The surface this nanobody covers is a patch of loops and helices, with a strand at one edge, on a polyhydroxyalkanoic acid system family protein from Stenotrophomonas. It mixes exposed phenylalanines and prolines with small polar residues and a few positive charges.

Target sequence: MSRLDIRHDHTHSPDVARSVIQEMVAKLGNSFPLKTEWVGDVLNFSGTGVKGLIELIPGQVHVTANLSFPASLMEDRVHGEIQRVLQEKLA

Starting nanobody: QVQLVESGGGSVQAGGSLRLSCAASGYTSSIYIMGWFRQAPGKEREGVAALIILIGKTYYADSVKGRFTVSLDNAKNTVYLQMNSLKPEDTALYYCAAGVDSDGRRPGPDGFGYWGQGTQVTVSA

Computed backbone of the complex, before any changes:
Amino acid sequence: MSRLDIRHDHTHSPDVARSVIQEMVAKLGNSFPLKTEWVGDVLNFSGTGVKGLIELIPGQVHVTANLSFPASLMEDRVHGEIQRVLQEKLA
Amino acid sequence: QVQLVESGGGSVQAGGSLRLSCAASGYTSSIYIMGWFRQAPGKEREGVAALIILIGKTYYADSVKGRFTVSLDNAKNTVYLQMNSLKPEDTALYYCAAGVDSDGRRPGPDGFGYWGQGTQVTVSA
């Protein structure tokens, strides 16, 4: 079992951060199907060997997830894609 | 309530091929993923290959990539594992496994809830 823990600081509004997070999760769904649910400022996601959450904190996005087979096979790709999207869209 | 029955195991010499089958029965419409796992004596069970039913996407462990192919016959609710260029280190008990979507949520990191009894594959040098 693998684990992701990413904290990304930003200077954007909560609405922009939420939109970016929605887009990011949609792109991850292309690699493996996910179910998602917003509860306040936390996006919960699960499926295909992944379970995690994305928390919108003032000025920061915090992503945590546990990965098992088959999602664990793509841990580096998933980690890199999350960082790439956050750096590009929430600079 | 899903039942999984593996078949096709046996003994072969290195370089040989085998095809494993996994027939699913019961409430098979709820299956969203099928997978193959293996466990060699004294080792932990490891994932070998998986297939997402609706989209047909496949995944392989690095140790078998290019040699093993997972496929699905929807009409028979049967998943296959074609194993080519077999090596002694492929010797293991092979399990079929299924993950179901019982309430609109997919299972988390441990998401294979149904397992077969296993079929033995032995590869001699």

Numbering runs sequentially along each chain, without an antibody scheme. Every structure and outcome here is computed, and no affinity has been measured.

In the starting model, the binder's F37, A50 and I33 cover the target's F69 and P70, CDR2 lies over target S31 and P33, and CDR3 reaches target K35 and S68. Each step mutates the reference, meaning the best design so far, which is initially this one.

The first step combines A50L and P109F, and the predicted effect on binding is unfavorable. In the reference, A50 in CDR2 sits against target F69 and P70, while P109 in CDR3 rests on target K51 and N66 and hydrogen-bonds to S68 through its backbone. The variant cannot be placed with confidence. Both replacements are larger, so crowding is plausible.

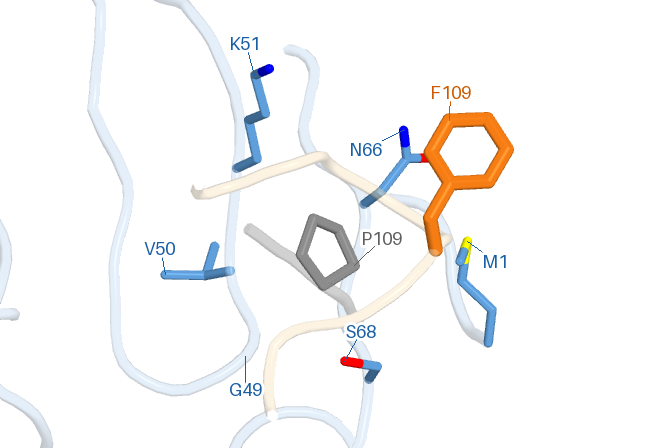
P109F laid onto the earlier pose near target K51, N66 and S68, with the old side chain gray, the new one orange and target residues blue. Each close-up shows one of several predicted models, with close polar atoms joined by dashes; the text counts only contacts that most of the models share.

After A50M and D101W, predicted binding deteriorates. Methionine is flexible, but needs much more room than alanine against target F69 and P70. Tryptophan also removes the charge behind the salt bridge from D101 in CDR3 to target K35. With no reliable pose, either mutation could be responsible.

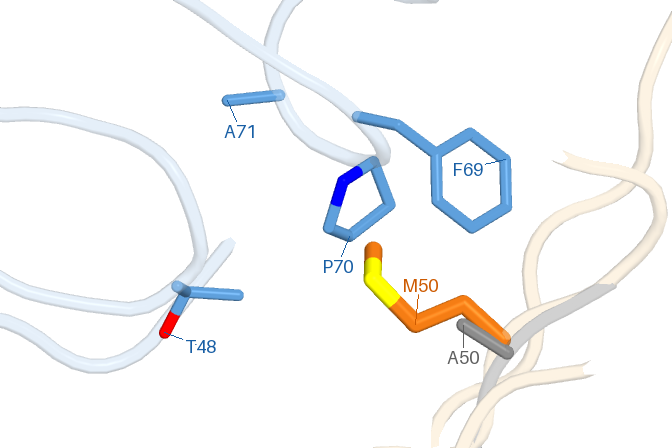
A50M laid onto the earlier pose beside target T48, F69 and P70.

For the binder carrying Y32F and G108A, modelled association is disfavored relative to the reference. Y32 in CDR1 lies against target T48 and hydrogen-bonds to its backbone, and phenylalanine lacks its hydroxyl. G108 in CDR3 only grazes target G49, V50 and K51, though alanine could restrict the loop. No dependable pose emerges to distinguish these explanations.

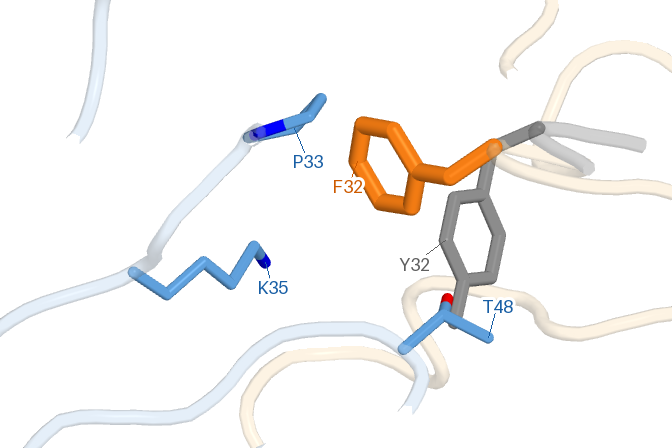
Y32F with target P33, K35 and T48.

With Y59K and P109L, the binder's predicted hold loosens. Y59 in CDR2 covers target P70 and M74 and hydrogen-bonds to the backbone of S31. A charged, flexible lysine seems a poor substitute on that nonpolar surface, and leucine gives up the proline's rigidity in CDR3. The placement is again uncertain.

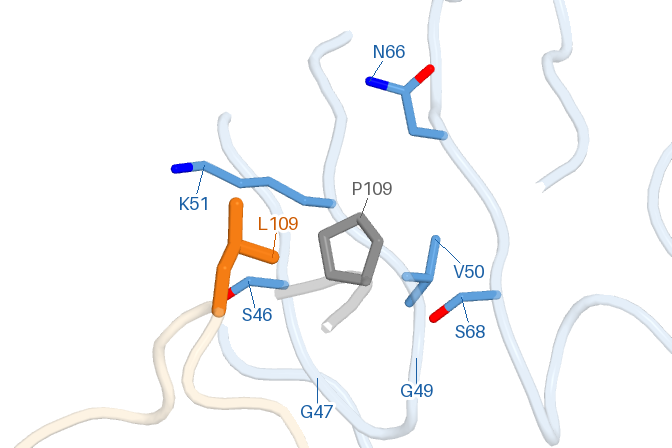
P109L laid onto the earlier pose near target K51, N66 and S68.

I55F with K57T comes out unfavorable for predicted binding. Both are in CDR2, where I55 brushes target P33 and K57 lies against target S31. One side chain grows and the other shortens, but without a trustworthy pose the contacts cannot explain the loss.

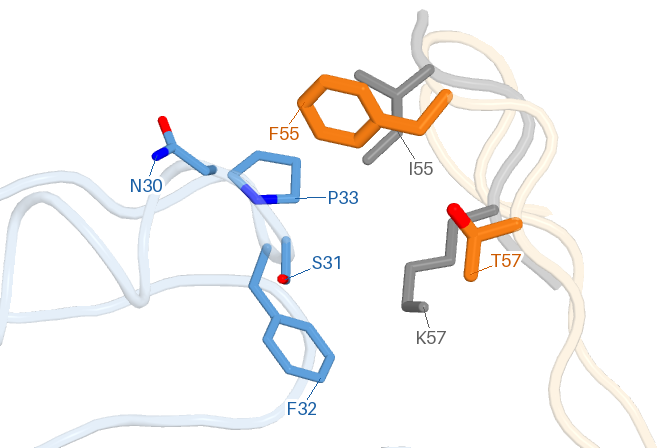
I55F and K57T beside target N30, S31, F32 and P33.

Modelled binding declines after A50L and G104N, and the pose is unresolved. G104 in CDR3 hydrogen-bonds to target K35 through its backbone, a geometry that asparagine might disturb. Every enlargement of A50 has now fared worse, which suggests little room against target F69 and P70, although each came with a second mutation.

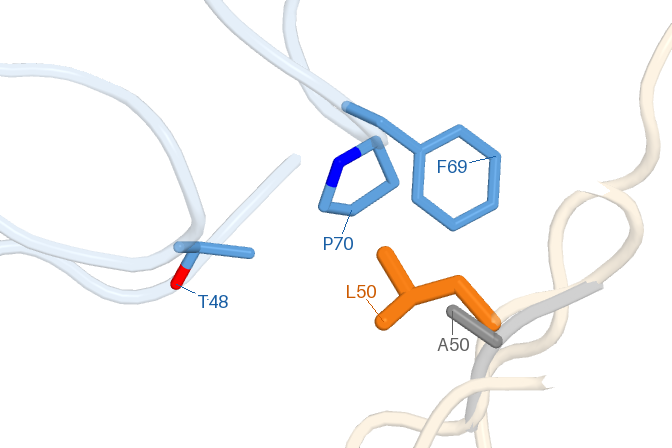
A50L laid onto the earlier pose against target T48, F69 and P70.

With D110S and F112L in CDR3, the reference is predicted to bind better than the variant. D110 only skims target M1 and S68, and F112 target F69 and P70. Such light contacts explain little, and the variant has no convincing pose. The lost charge or ring may help shape the loop.

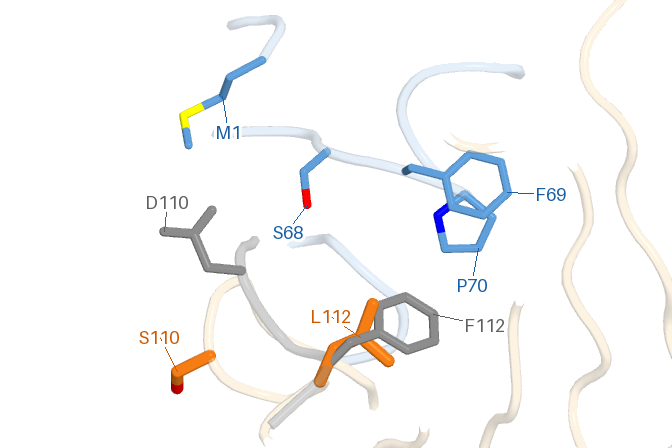
F112L and D110S laid onto the earlier pose near target M1, S68, F69 and P70.

With Y59F and G108E, the predicted hold tightens. The binder's F59 loses the hydrogen bond to target S31, keeps P70 and M74, and adds packing on target F32. A plain aromatic ring suits these nonpolar neighbors. E108 makes no lasting contact, while binder R106 and P109 lose their packing on target K35 and K51, respectively. The ring is the more visible explanation, but it was not tested alone. Both mutations enter the reference.

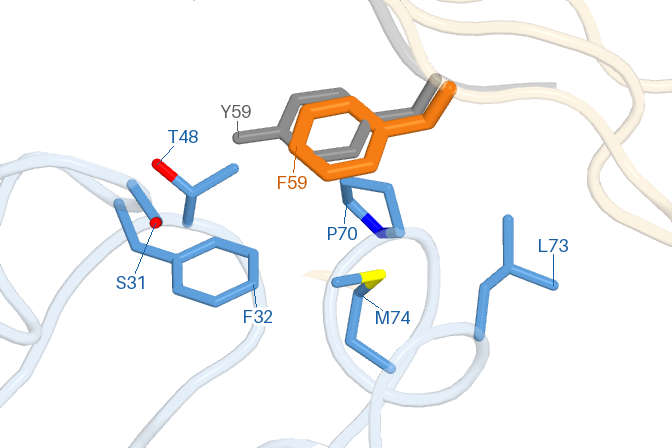
Y59F among target S31, F32, P70 and M74.

For Y32E with P109A, the predicted effect is strongly favorable. Binder position 32 trades packing on target T48 for packing on P33, presumably through the glutamate's methylene groups. A109 gives up the backbone hydrogen bond to target S68 and only brushes G49, V50 and K51. Elsewhere, binder I33 gains target F32 and binder F112 gains target T48. Removing a bulky ring and a rigid proline may let the loops settle more closely around these residues. This pair is carried forward.

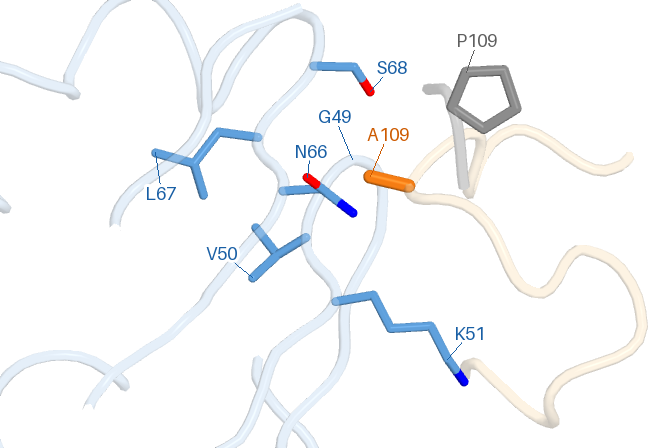
P109A near target G49, V50, K51 and S68, with the old binder laid onto the new pose.

Predicted binding deteriorates sharply after S102G and G111S in CDR3. Position 102 grazes target K35 either way. Where G111 merely brushed target T48 and G49, serine packs on T48 and hydrogen-bonds to the backbone of G49. However, binder E32 loses target P33 and binder I33 loses target F32. A like-charge approach between binder K57 and target R77 also disappears, evidently without compensating. The new bond may come at the expense of CDR1's fit.

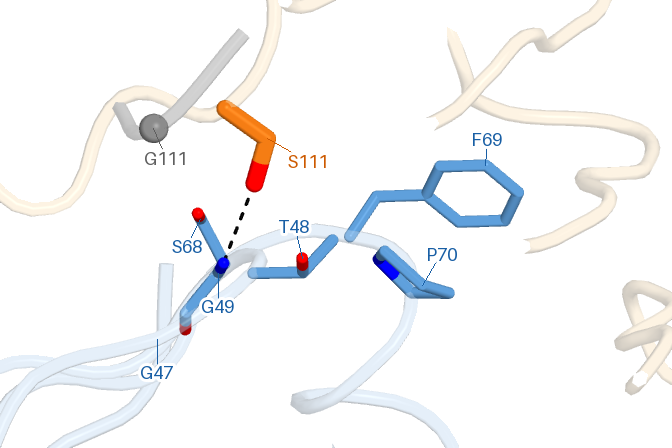
G111S beside target T48, G49 and F69.

For the binder with I55V and F112R, modelled association is heavily disfavored. I55 only brushed target N30 and S31, but F112 packed on target T48 and P70. Neither replacement keeps a steady contact, and the binder adopts a different pose. Putting a charge where a ring covered a largely nonpolar surface is the likelier cause.

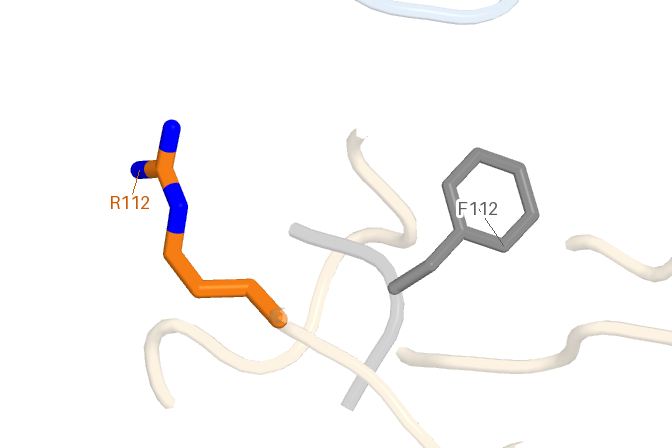
F112R with the old binder laid onto the new pose and no target residue close enough to draw.

With E32W and I33L, the predicted hold loosens greatly. These CDR1 positions fit closely in the reference, E32 on target P33 and I33 on target F32, P33 and T48. Tryptophan adds bulk, and leucine moves the side chain's branch point. Either could spoil the fit, and the variant finds no reliable placement.

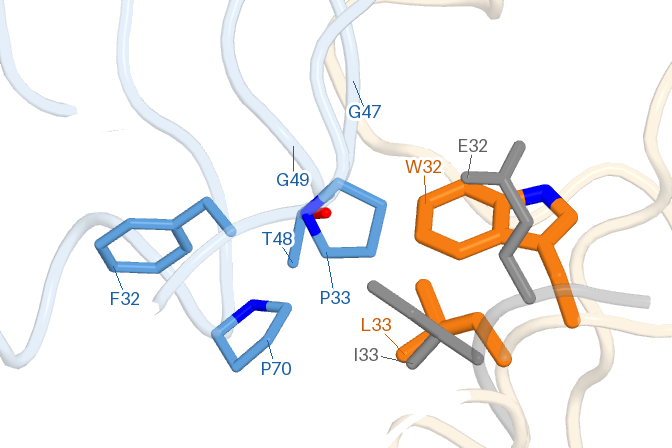
I33L and E32W near target F32, P33, T48 and P70.

E32D with S102T is predicted to be strongly unfavorable. Aspartate keeps the charge but is a methylene shorter, and it only grazes target T48 instead of packing on P33. Binder I33 loses target F32, and T102 loses its predecessor's faint contact with target K35. Binder R106 gains a hydrogen bond to target T48, to no avail. This suggests that the glutamate offers reach, beyond its charge.

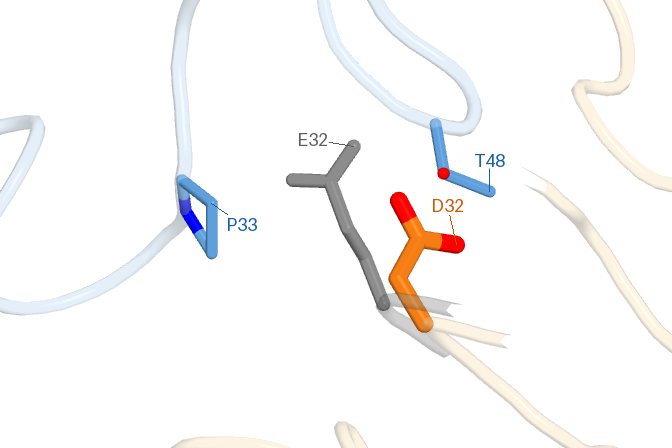
E32D with target P33 and T48.

After P107S and A109E in CDR3, predicted binding remains comparable. Position 107 has no steady target contact before or after, and glutamate gives up alanine's light touch on target G49, V50 and K51. This stretch appears tolerant in the current pose, even of a larger residue at 109. The reference stays as it is.

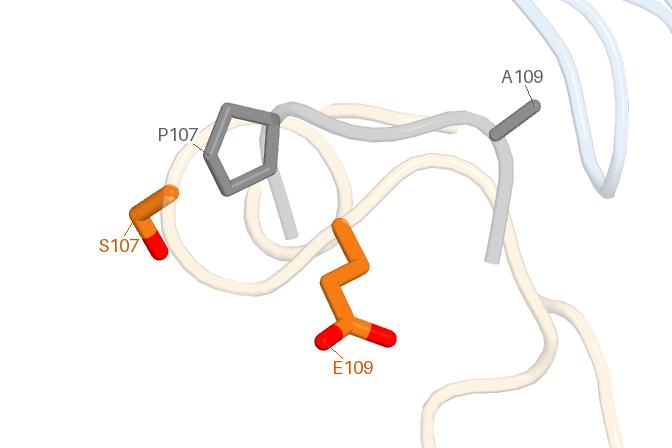
A109E and P107S with the old binder laid onto the new pose and no target residue close enough to draw.

For the binder carrying D101M and S102D, modelled association is favored over the reference. D101, which began in a salt bridge with target K35, by now only skims it. Methionine packs on that lysine, probably along its hydrocarbon stem. D102 touches K35 as lightly as serine did, though it keeps a negative charge nearby. Their contributions cannot be separated, and both are kept.

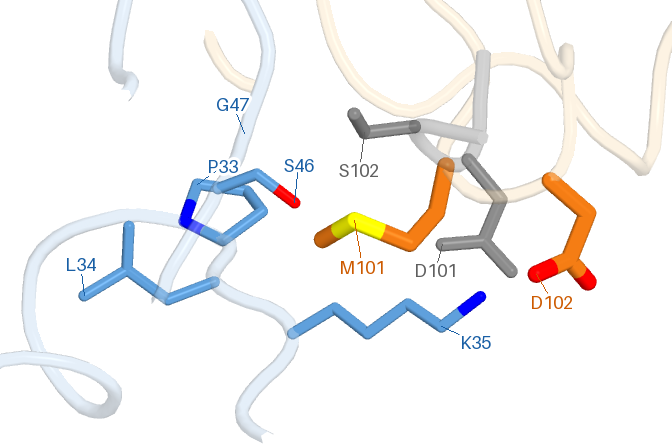
D101M and S102D near target P33, L34 and K35.

With D102Y and G111T, the predicted hold loosens substantially. Y102 still only grazes target K35, while T111 hydrogen-bonds to the backbone of target G49. The pose shifts: binder I33 moves from target F32 and P33 to P70, binder E32 loses target P33, and binder F112 picks up target F69. As with G111S, a bond to G49 accompanies lost CDR1 packing. That points to a need for glycine at 111, although position 102 changed both times.

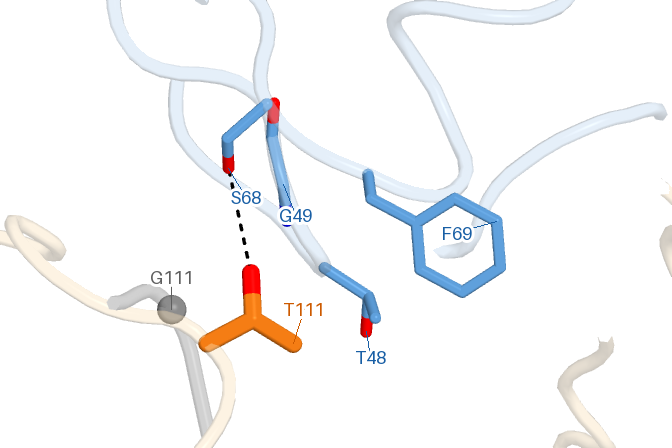
G111T beside target T48, G49, S68 and F69.

The best design overall carries Y32E, Y59F, D101M, S102D, G108E and P109A. It is predicted to bind far better than the start, with moderate confidence in the modelled interface.

Final nanobody: QVQLVESGGGSVQAGGSLRLSCAASGYTSSIEIMGWFRQAPGKEREGVAALIILIGKTFYADSVKGRFTVSLDNAKNTVYLQMNSLKPEDTALYYCAAGVMDDGRRPEADGFGYWGQGTQVTVSA

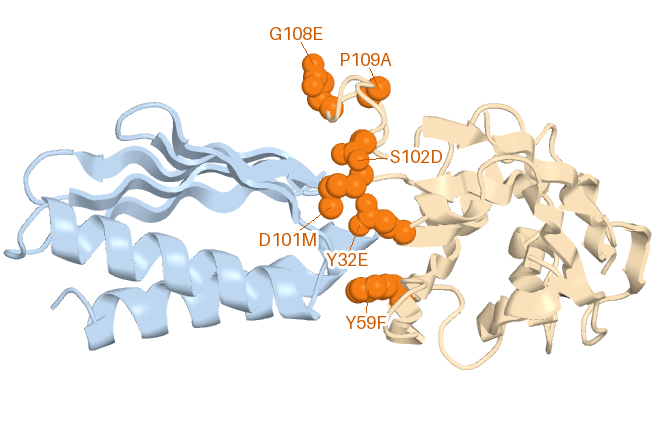
The final complex, with the target pale blue, the binder pale orange and side chains that differ from the start as orange spheres.

For this target, the predictions favor close, largely nonpolar packing on its F32, P33, T48, F69, P70 and M74. On the binder, that means a side chain with glutamate's reach at 32, isoleucines at 33 and 52 around target F32 and P33, and F37 with a small A50 against target F69. It also means a phenylalanine at 59 over target F32, P70 and M74, and another at 112 on target T48 and P70. At the edges, binder I55 rests on target S31, and methionine at 101, next to an aspartate, suits target K35. Binder K57 remains near the like-charged target R77, and positions 107 to 109 contribute little direct contact.

Because the mutations came in pairs, each preference is an inference. The predictions argue against enlarging the binder's A50, putting a positive charge at 59 or 112, shortening E32 or making it bulky, and adding a side chain at G111. Above all, they disfavor gaining a hydrogen bond at the cost of CDR1's packing on target F32 and P33.